Researcher: The target is a response regulatory domain-containing protein from Alphaproteobacteria: MSADPSPGAERRILVVEDEYLIAEYITVTLEDLGYVVVGPAPTVPAAIATIASERMDAVLLDANLAGTSSAPIAAELADRGIPFVVVTGYGTLDLATDALQSAPRINKPFTPADIAAILAKLLTP

The starting antibody Fv, numbered sequentially along each chain: VH: EVQLQQSGPELVKPGASVKISCKASGYTFTDYAIHWVKQSHGKSLEWVGYTDSETGSAGYNQKFKSKATLTLDNSSRTAYMELRSLTSEDSAVYYCVRGEDRRTPPPLDYWGQGTTLTVSS VL: DIKMTQSPSSMYASLGERVTITCKASQGVSSLLSWFQQKPGKSPKTLIYRTSRLADGVPSRFSGSGSGQDYSLTISSLEYEDMGIYYCLQRSQTTLTFGAGTKLELK

Co-folded model of the target and the binder:
Amino acid sequence: MSADPSPGAERRILVVEDEYLIAEYITVTLEDLGYVVVGPAPTVPAAIATIASERMDAVLLDANLAGTSSAPIAAELADRGIPFVVVTGYGTLDLATDALQSAPRINKPFTPADIAAILAKLLTP
Amino acid sequence: EVQLQQSGPELVKPGASVKISCKASGYTFTDYAIHWVKQSHGKSLEWVGYTDSETGSAGYNQKFKSKATLTLDNSSRTAYMELRSLTSEDSAVYYCVRGEDRRTPPPLDYWGQGTTLTVSS
Amino acid sequence: DIKMTQSPSSMYASLGERVTITCKASQGVSSLLSWFQQKPGKSPKTLIYRTSRLADGVPSRFSGSGSGQDYSLTISSLEYEDMGIYYCLQRSQTTLTFGAGTKLELK
């Protein structure tokens, strides 16, 4: 159990994104919306390590990390029952696995409202 | 204390290349990106791009993508900007600037002293 | 492709005067807007980040505000050391875009 005060307080969101400016934009946007940011994790190994060691309520998962598929991360999240949203880049729409294909999606570029809406939907029981 | 020490002024001929260095100290180098900013005519500021100290990757302003190559060396805590095919329009002061590579700002909170590049025939 | 229009391009003001400098974005932007001060012969210095947050060591007479397309920097009571050029900066998902600057001169 984290040191956070109670269930339903701040929700913890892992950001998996290799592009520094996008990761920072998402981080500040999530904080402005009242979330606690875990990561950001820029690589598959970093994301897997963070998933193993940190508590999180959901993940914003870039589909492609510097040319590497995030499919292994999606598989790990599915195994643990952690919900996630797939973030897709312009012109990179090939989602190779069932886990990536079945998840809710946001396309780059996105707005703070896009992030707010998809997370509210994802985190509603 | 955080410091970004840039290499000294450069006077070069058109068509040449130059590599400007930016040595960082006083903080955990891998926690922060390094940005590069061009200042023309003592006023106009343009973002060139960044290097991500954690991953080693670089991102570019599209205007500079064919002009600049941004690299780093974690062991020496040094970022580099190489400018190629120089013309007089590349004459400027170039700054390296510490950016935030992680969760929270302050973004662009420490600037190097600047490197003056003069391209002259 | 966000453009930042800074106003005014230059101004004169007296010691103790309240000074306001504005930046207008060509479209709505996030809270990732910063203000910088550059004194003659020096590197720029960060004053404000995330629209309204004061950087460490910056005097409390500086403040920032705004949302959407319209942002401002205010100096509540101008001092001698406030002379210089002020820049806004918008950070997007892919780019950083500076305003053209506002030169502030003392009367």
């Amino acid at each position: 159990m984290s040191a956070d005060p109670s269930p339903g307080a701040e929700r913890r969101i892992l950001v998996v994104e290799d592009e520094y400016l996008i990761a920072e934009y998402i981080t500040v946007t999530l904080e402005d919306l009242g979330y606690v940011v875990v990561g950001p994790a820029p690589t598959v190994p970093a994301a897997i390590a963070t998933i193993a060691s940190e508590r999180m309520d959901a993940v914003l998962l870039d589909a492609n990390l510097a040319g590497t598929s995030s499919a292994p991360i999606a598989a790990e999240l599915a195994d643990r029952g952690i919900p996630f949203v797939v973030v897709t880049g312009y012109g990179t729409l090939d989602l190779a696995t069932d886990a990536l294909q079945s998840a809710p999606r946001i396309n780059k570029p996105f707005t703070p409202a896009d992030i707010a809406a998809i997370l509210a939907k994802l985190l509603t029981p | 204390e955080v410091q970004l020490q840039q290499s000294g002024p450069e006077l070069v001929k058109p068509g040449a290349s130059v590599k400007i260095s930016c040595k960082a100290s006083g903080y955990t180098f891998t926690d922060y990106a390094i940005h590069w900013v061009k200042q023309s005519h003592g006023k106009s500021l343009e973002w060139v791009g960044y290097t991500d100290s954690e991953t080693g990757s670089a991102g570019y302003n599209q205007k500079f993508k064919s002009k600049a190559t941004l690299t780093l060396d974690n062991s020496s805590r040094t970022a580099y900007m190489e400018l190629r095919s120089l013309t007089s329009e590349d004459s400027a002061v170039y700054y390296c600037v510490r950016g935030e590579d992680r969760r929270t700002p302050p973004p662009l909170d420490y600037w190097g002293q600047g490197t003056t590049l003069t391209v002259s025939s | 492709d966000i453009k930042m229009t800074q106003s005014p391009s230059s101004m004169y003001a007296s010691l103790g005067e309240r000074v306001t400098i504005t930046c207008k974005a060509s479209q709505g932007v996030s809270s990732l807007l910063s203000w910088f001060q550059q004194k003659p012969g020096k590197s720029p210095k960060t004053l404000i980040y995330r629209t309204s947050r004061l950087a460490d060591g910056v005097p409390s007479r500086f403040s920032g505000s705004g949302s959407g397309q319209d942002y401002s920097l205010t100096i509540s009571s101008l001092e001698y050391e406030d002379m210089g050029i002020y820049y806004c900066l918008q950070r997007s998902q892919t780019t950083l875009t500076f305003g053209a600057g506002t030169k502030l001169e003392l009367k």

Modeller: Every structure and binding outcome here is computed, not measured.

Researcher: Light Arg50 in CDR-L2 touches target Val28 and salt-bridges Glu31 and Asp32; light Arg91 in CDR-L3 touches Leu21 and salt-bridges Glu24. What do R50L and R91T bring?

Modeller: Decline, predicted to be large. No reliable pose emerges. Removing both positive charges facing this acidic helix is the likely cause.

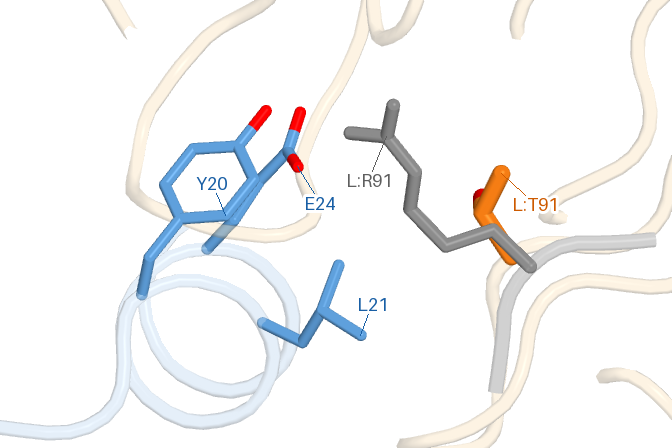
Light R91T overlaid on the earlier pose near target Tyr20, Leu21 and Glu24, with the old side chain gray, the new orange and the target blue. Dashes in these pictures mark polar contacts in a single prediction; the text goes by what most predictions agree on, which may be fewer bonds.

Researcher: Light Val29 in CDR-L1 makes no steady target contact. How does V29G compare with the running best?

Modeller: It is predicted to bind better and becomes the running best. Glycine makes no steady contact either, so contacts don't explain the gain.

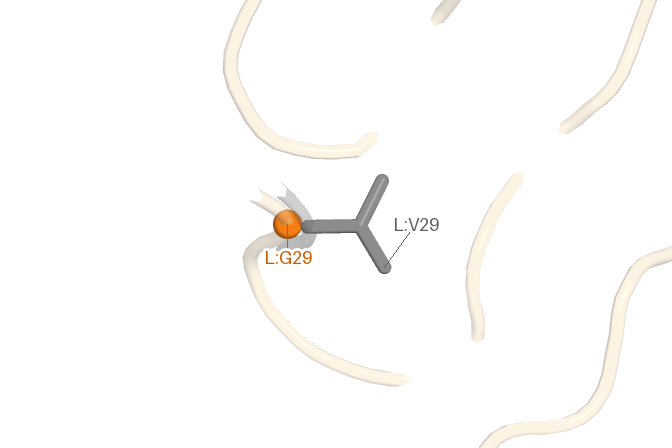
Light V29G, with no target residue close enough to draw.

Researcher: Light Ser30 rests on target Tyr25, and light Arg91 now only grazes Tyr20, Leu21 and Glu24. How would S30T with R91H fare?

Modeller: Likely on par, so neither is kept. Thr30 still meets Tyr25, and His91 hydrogen-bonds to Glu24 and the Leu21 backbone. Heavy Asp101 gains contact with Tyr20 while heavy Glu100 loses its contacts with Tyr20 and Glu24, so the changes may cancel.

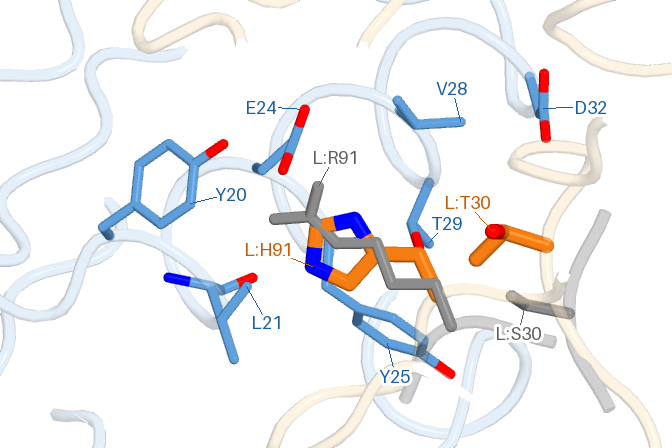
Light R91H and S30T near target Leu21, Glu24 and Tyr25.

Researcher: Heavy Asp52 in CDR-H2 brushes target Tyr20. Your short verdict on D52Q?

Modeller: No predicted change, and it isn't kept. The longer glutamine packs against Tyr20, apparently to little benefit.

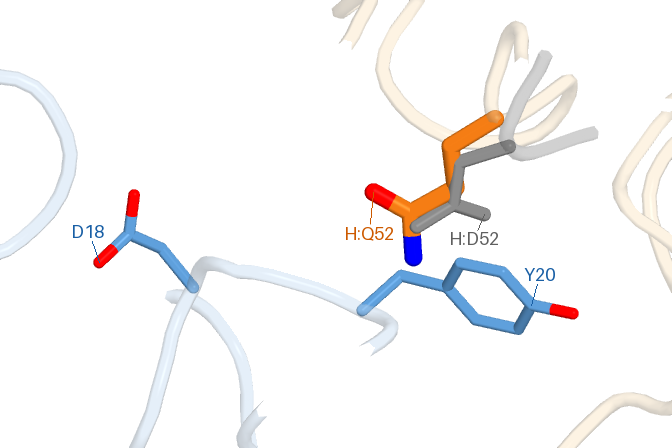
Heavy D52Q near target Asp18 and Tyr20.

Researcher: Light Arg50 pairs with target Glu31 and Asp32, while light Thr95 grazes Leu21. How does the R50Y, T95D mutant compare?

Modeller: Its predicted binding is worse. Tyr50 keeps the Val28 contact without the salt bridges, Asp95 still only grazes Leu21, and heavy Glu100 loses a hydrogen bond to Tyr20. Lost charge pairing is plausible, though the added aspartate could also hurt.

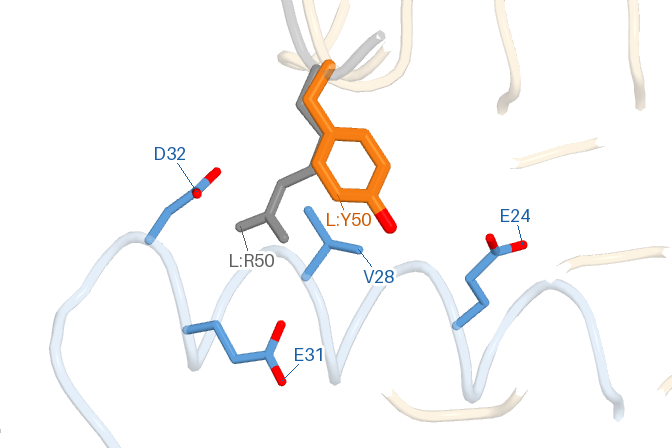
Light R50Y near target Val28, Glu31 and Asp32.

Researcher: Heavy Thr55 touches target Pro42, and heavy Arg102 in CDR-H3 skims Tyr20, Ala23, Thr27 and Pro40. Suppose heavy T55S and R102I join light R50F, at the arginine facing Glu31 and Asp32?

Modeller: Likely far worse, with no dependable pose. Phenylalanine cannot form salt bridges, but the heavy mutations may share the blame.

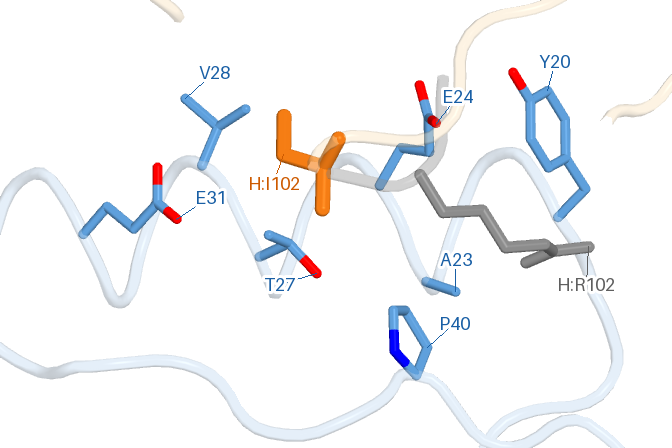
Heavy R102I near target Tyr20, Ala23, Thr27 and Pro40.

Researcher: Heavy Glu100 hydrogen-bonds to target Tyr20 and lies against Glu24. What is the consequence of E100G with R102N, at that lightly touching heavy arginine?

Modeller: Improvement, by prediction, giving a new running best. Gly100 just brushes Tyr20, and Asn102 makes a backbone hydrogen bond with Glu24. Relieving repulsion between the glutamates probably helps, though neither mutation is isolated.

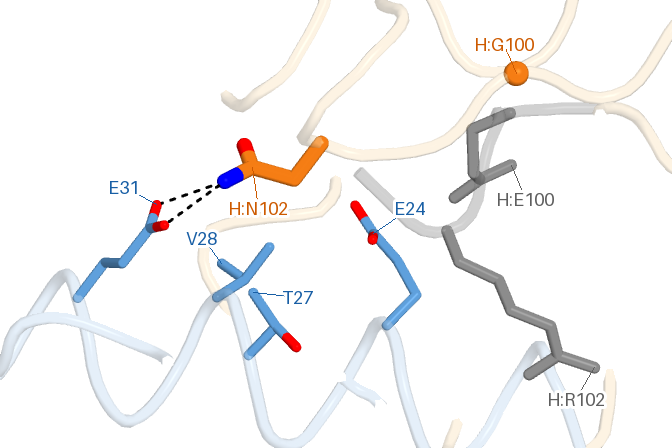
Heavy R102N and E100G, with the old binder overlaid on the new pose, near target Glu24, Thr27, Val28 and Glu31.

Researcher: Heavy Pro107 has no steady contact, and light Ser30 now grazes target Tyr25. Where do heavy P107R and light S30A leave us?

Modeller: Below the running best in predicted binding. Arg107 finds no steady partner, while Ala30 packs against Tyr25. Heavy Pro106 reaches Glu24, and heavy Asn102 loses its bond there. Replacing proline may reshape CDR-H3.

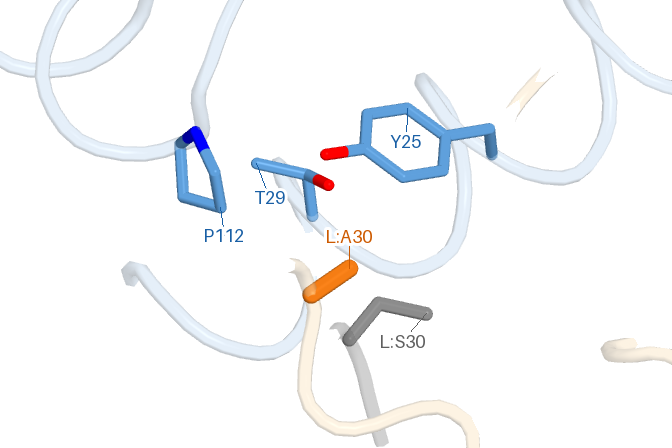
Light S30A near target Tyr25, Thr29 and Pro112.

Researcher: Light Leu32 lies against target Tyr25 and Val28. Light Arg50 has its salt bridges and now hydrogen-bonds to the Val28 backbone. How would L32G with R50K do?

Modeller: Likely far worse. Gly32 hardly reaches Val28, and Lys50 keeps only the Glu31 salt bridge. Hydrophobic cover goes, and lysine seems unable to span the acids as arginine's broad tip does. Either loss could dominate.

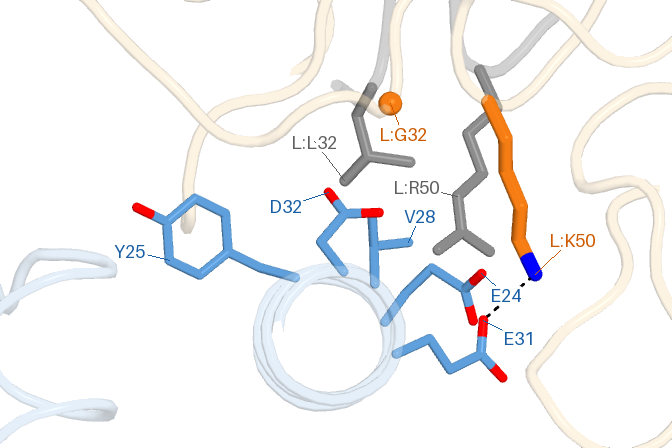
Light R50K and L32G near target Tyr25, Val28, Glu31 and Asp32.

Researcher: Heavy Asp101 sits against target Glu24, another negative charge. Briefly, the effect of D101G?

Modeller: None predicted, so it isn't adopted. Glycine has no steady contact, and heavy Asn102 loses its bond to Glu24. That loss may offset the reduced repulsion.

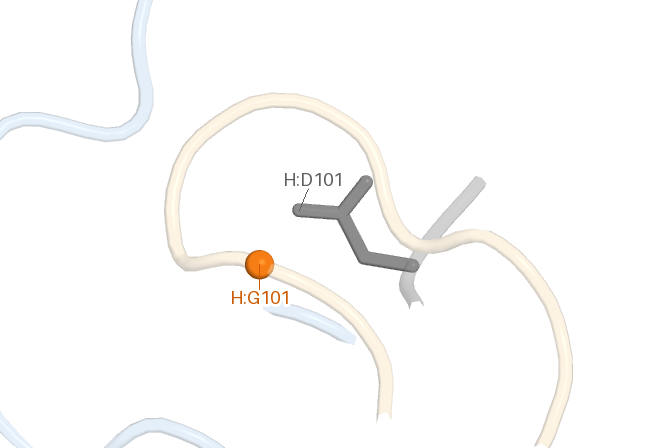
Heavy D101G, with the old binder overlaid on the new pose and no target residue close enough to draw.

Researcher: Heavy Gly100 only brushes target Tyr20. How does G100R compare?

Modeller: It is expected to bind worse. Arginine gains a salt bridge with Glu24, while heavy Asn102 loses its bond there. Glycine features in better designs than either glutamate or arginine, suggesting this position needs room or flexibility.

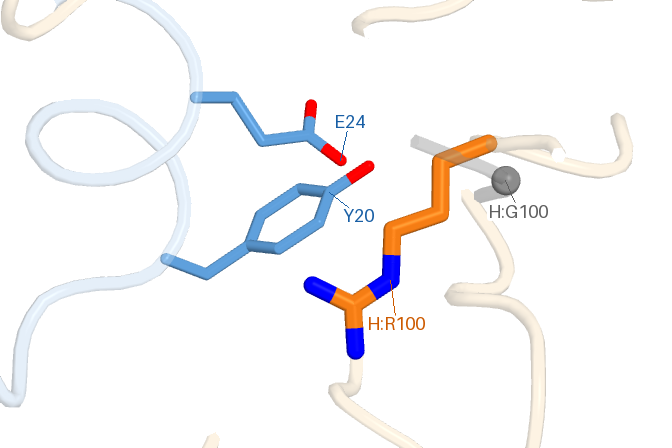
Heavy G100R near target Tyr20 and Glu24.

Researcher: Heavy Ala33 in CDR-H1 touches target Tyr20; heavy Ser57 and Pro106 have no steady contacts. What if the binder carries A33V, S57N and P106G?

Modeller: Likely better, and it becomes the running best. Val33 stays on Tyr20, Asn57 grazes Asp18, and Gly106 grazes Glu24. Heavy Asn102 loses its Glu24 bond, but heavy Pro105 settles against Glu24, Thr27 and Val28. Glycine may let the loop lie along the helix, though credit stays with the group.

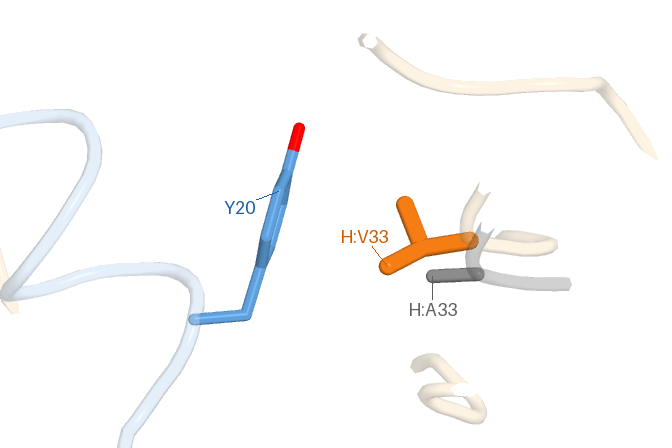
Heavy A33V beside target Tyr20.

Researcher: With heavy Val33 on target Tyr20 and light Arg50 on Val28, Glu31 and Asp32, what follows from heavy V33A and light R50P?

Modeller: A steep predicted decline. Ala33 still touches Tyr20 and Pro50 touches Val28, but the salt bridges vanish. Since alanine served in earlier designs, the proline is the stronger suspect.

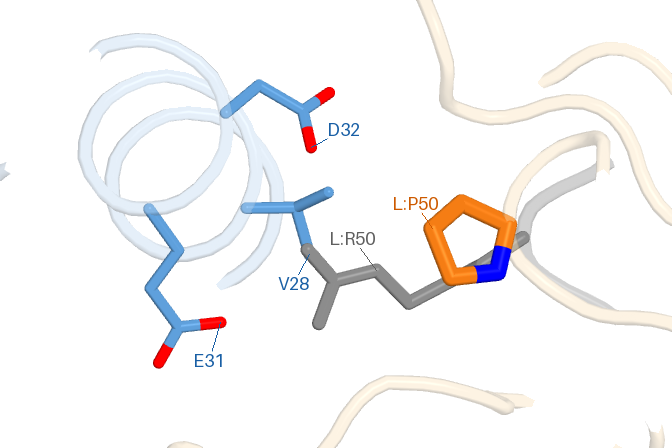
Light R50P near target Val28, Glu31 and Asp32.

Researcher: Light Arg91 now salt-bridges target Glu24. How does R91L measure up?

Modeller: Predicted binding is comparable, and the running best stands. Leucine packs against Leu21 instead, so hydrophobic contact can apparently replace this salt bridge.

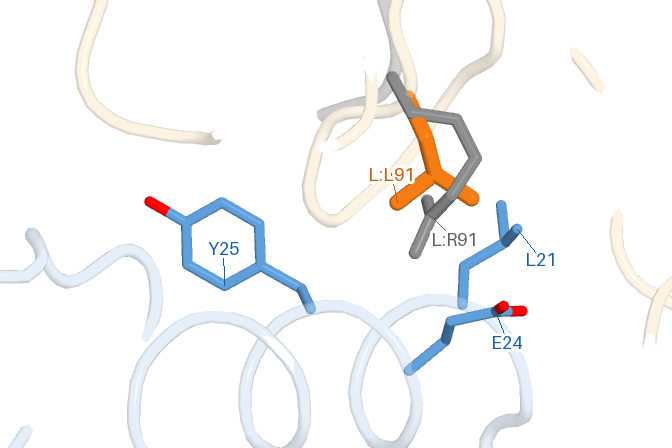
Light R91L near target Leu21, Glu24 and Tyr25.

Researcher: Heavy Tyr50 in CDR-H2 packs against target Tyr20 and Leu21 and hydrogen-bonds to the Tyr20 backbone. How would Y50H fare?

Modeller: Likely level, so tyrosine stays. Histidine keeps the packing without the hydrogen bond, suggesting the ring matters more.

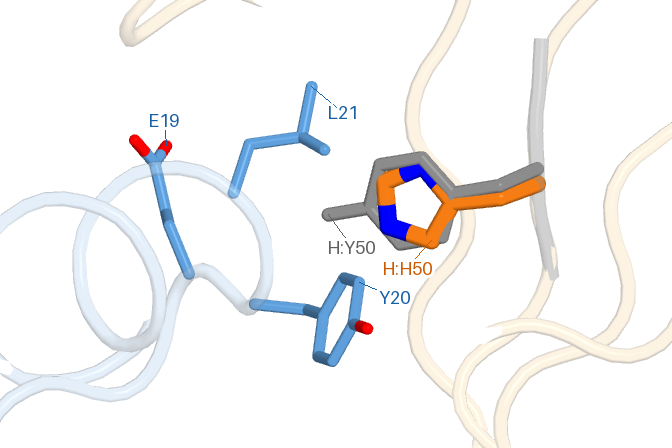
Heavy Y50H near target Glu19, Tyr20 and Leu21.

Researcher: Which design is best overall?

Modeller: The one carrying light V29G and heavy A33V, S57N, E100G, R102N and P106G. It is predicted to bind far better than the start, with moderate confidence in the interface: VH: EVQLQQSGPELVKPGASVKISCKASGYTFTDYVIHWVKQSHGKSLEWVGYTDSETGNAGYNQKFKSKATLTLDNSSRTAYMELRSLTSEDSAVYYCVRGGDNRTPGPLDYWGQGTTLTVSS VL: DIKMTQSPSSMYASLGERVTITCKASQGGSSLLSWFQQKPGKSPKTLIYRTSRLADGVPSRFSGSGSGQDYSLTISSLEYEDMGIYYCLQRSQTTLTFGAGTKLELK

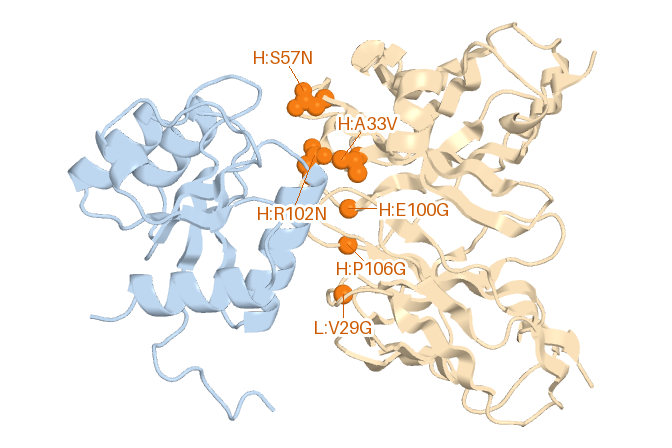
The final complex, with the target pale blue, the binder pale orange and side chains that differ from the start as orange spheres.

Researcher: What does this target want from a binder?

Modeller: The predictions favor arginine at light 50, facing target Glu31 and Asp32. Every mutant replacing it fares worse, even with lysine, although each carries other mutations too.

They also favor hydrophobic cover along the helix: heavy Val33 and a ring at heavy 50 on target Tyr20, heavy Trp47 and light Leu96 on Leu21, light Leu32 on Tyr25 and Val28, and heavy Pro105 on Thr27 and Val28. Polar contacts from light Ser31 to target Asp32 and light Gln93 to the Phe110 backbone are present in the final model but untested.

Glycine suits light 29 and heavy 100, while light 91 tolerates arginine, histidine or leucine. Avoid long charged side chains at heavy 100, be wary of shrinking light Leu32, and don't assume an extra salt bridge to Glu24 will improve predicted binding.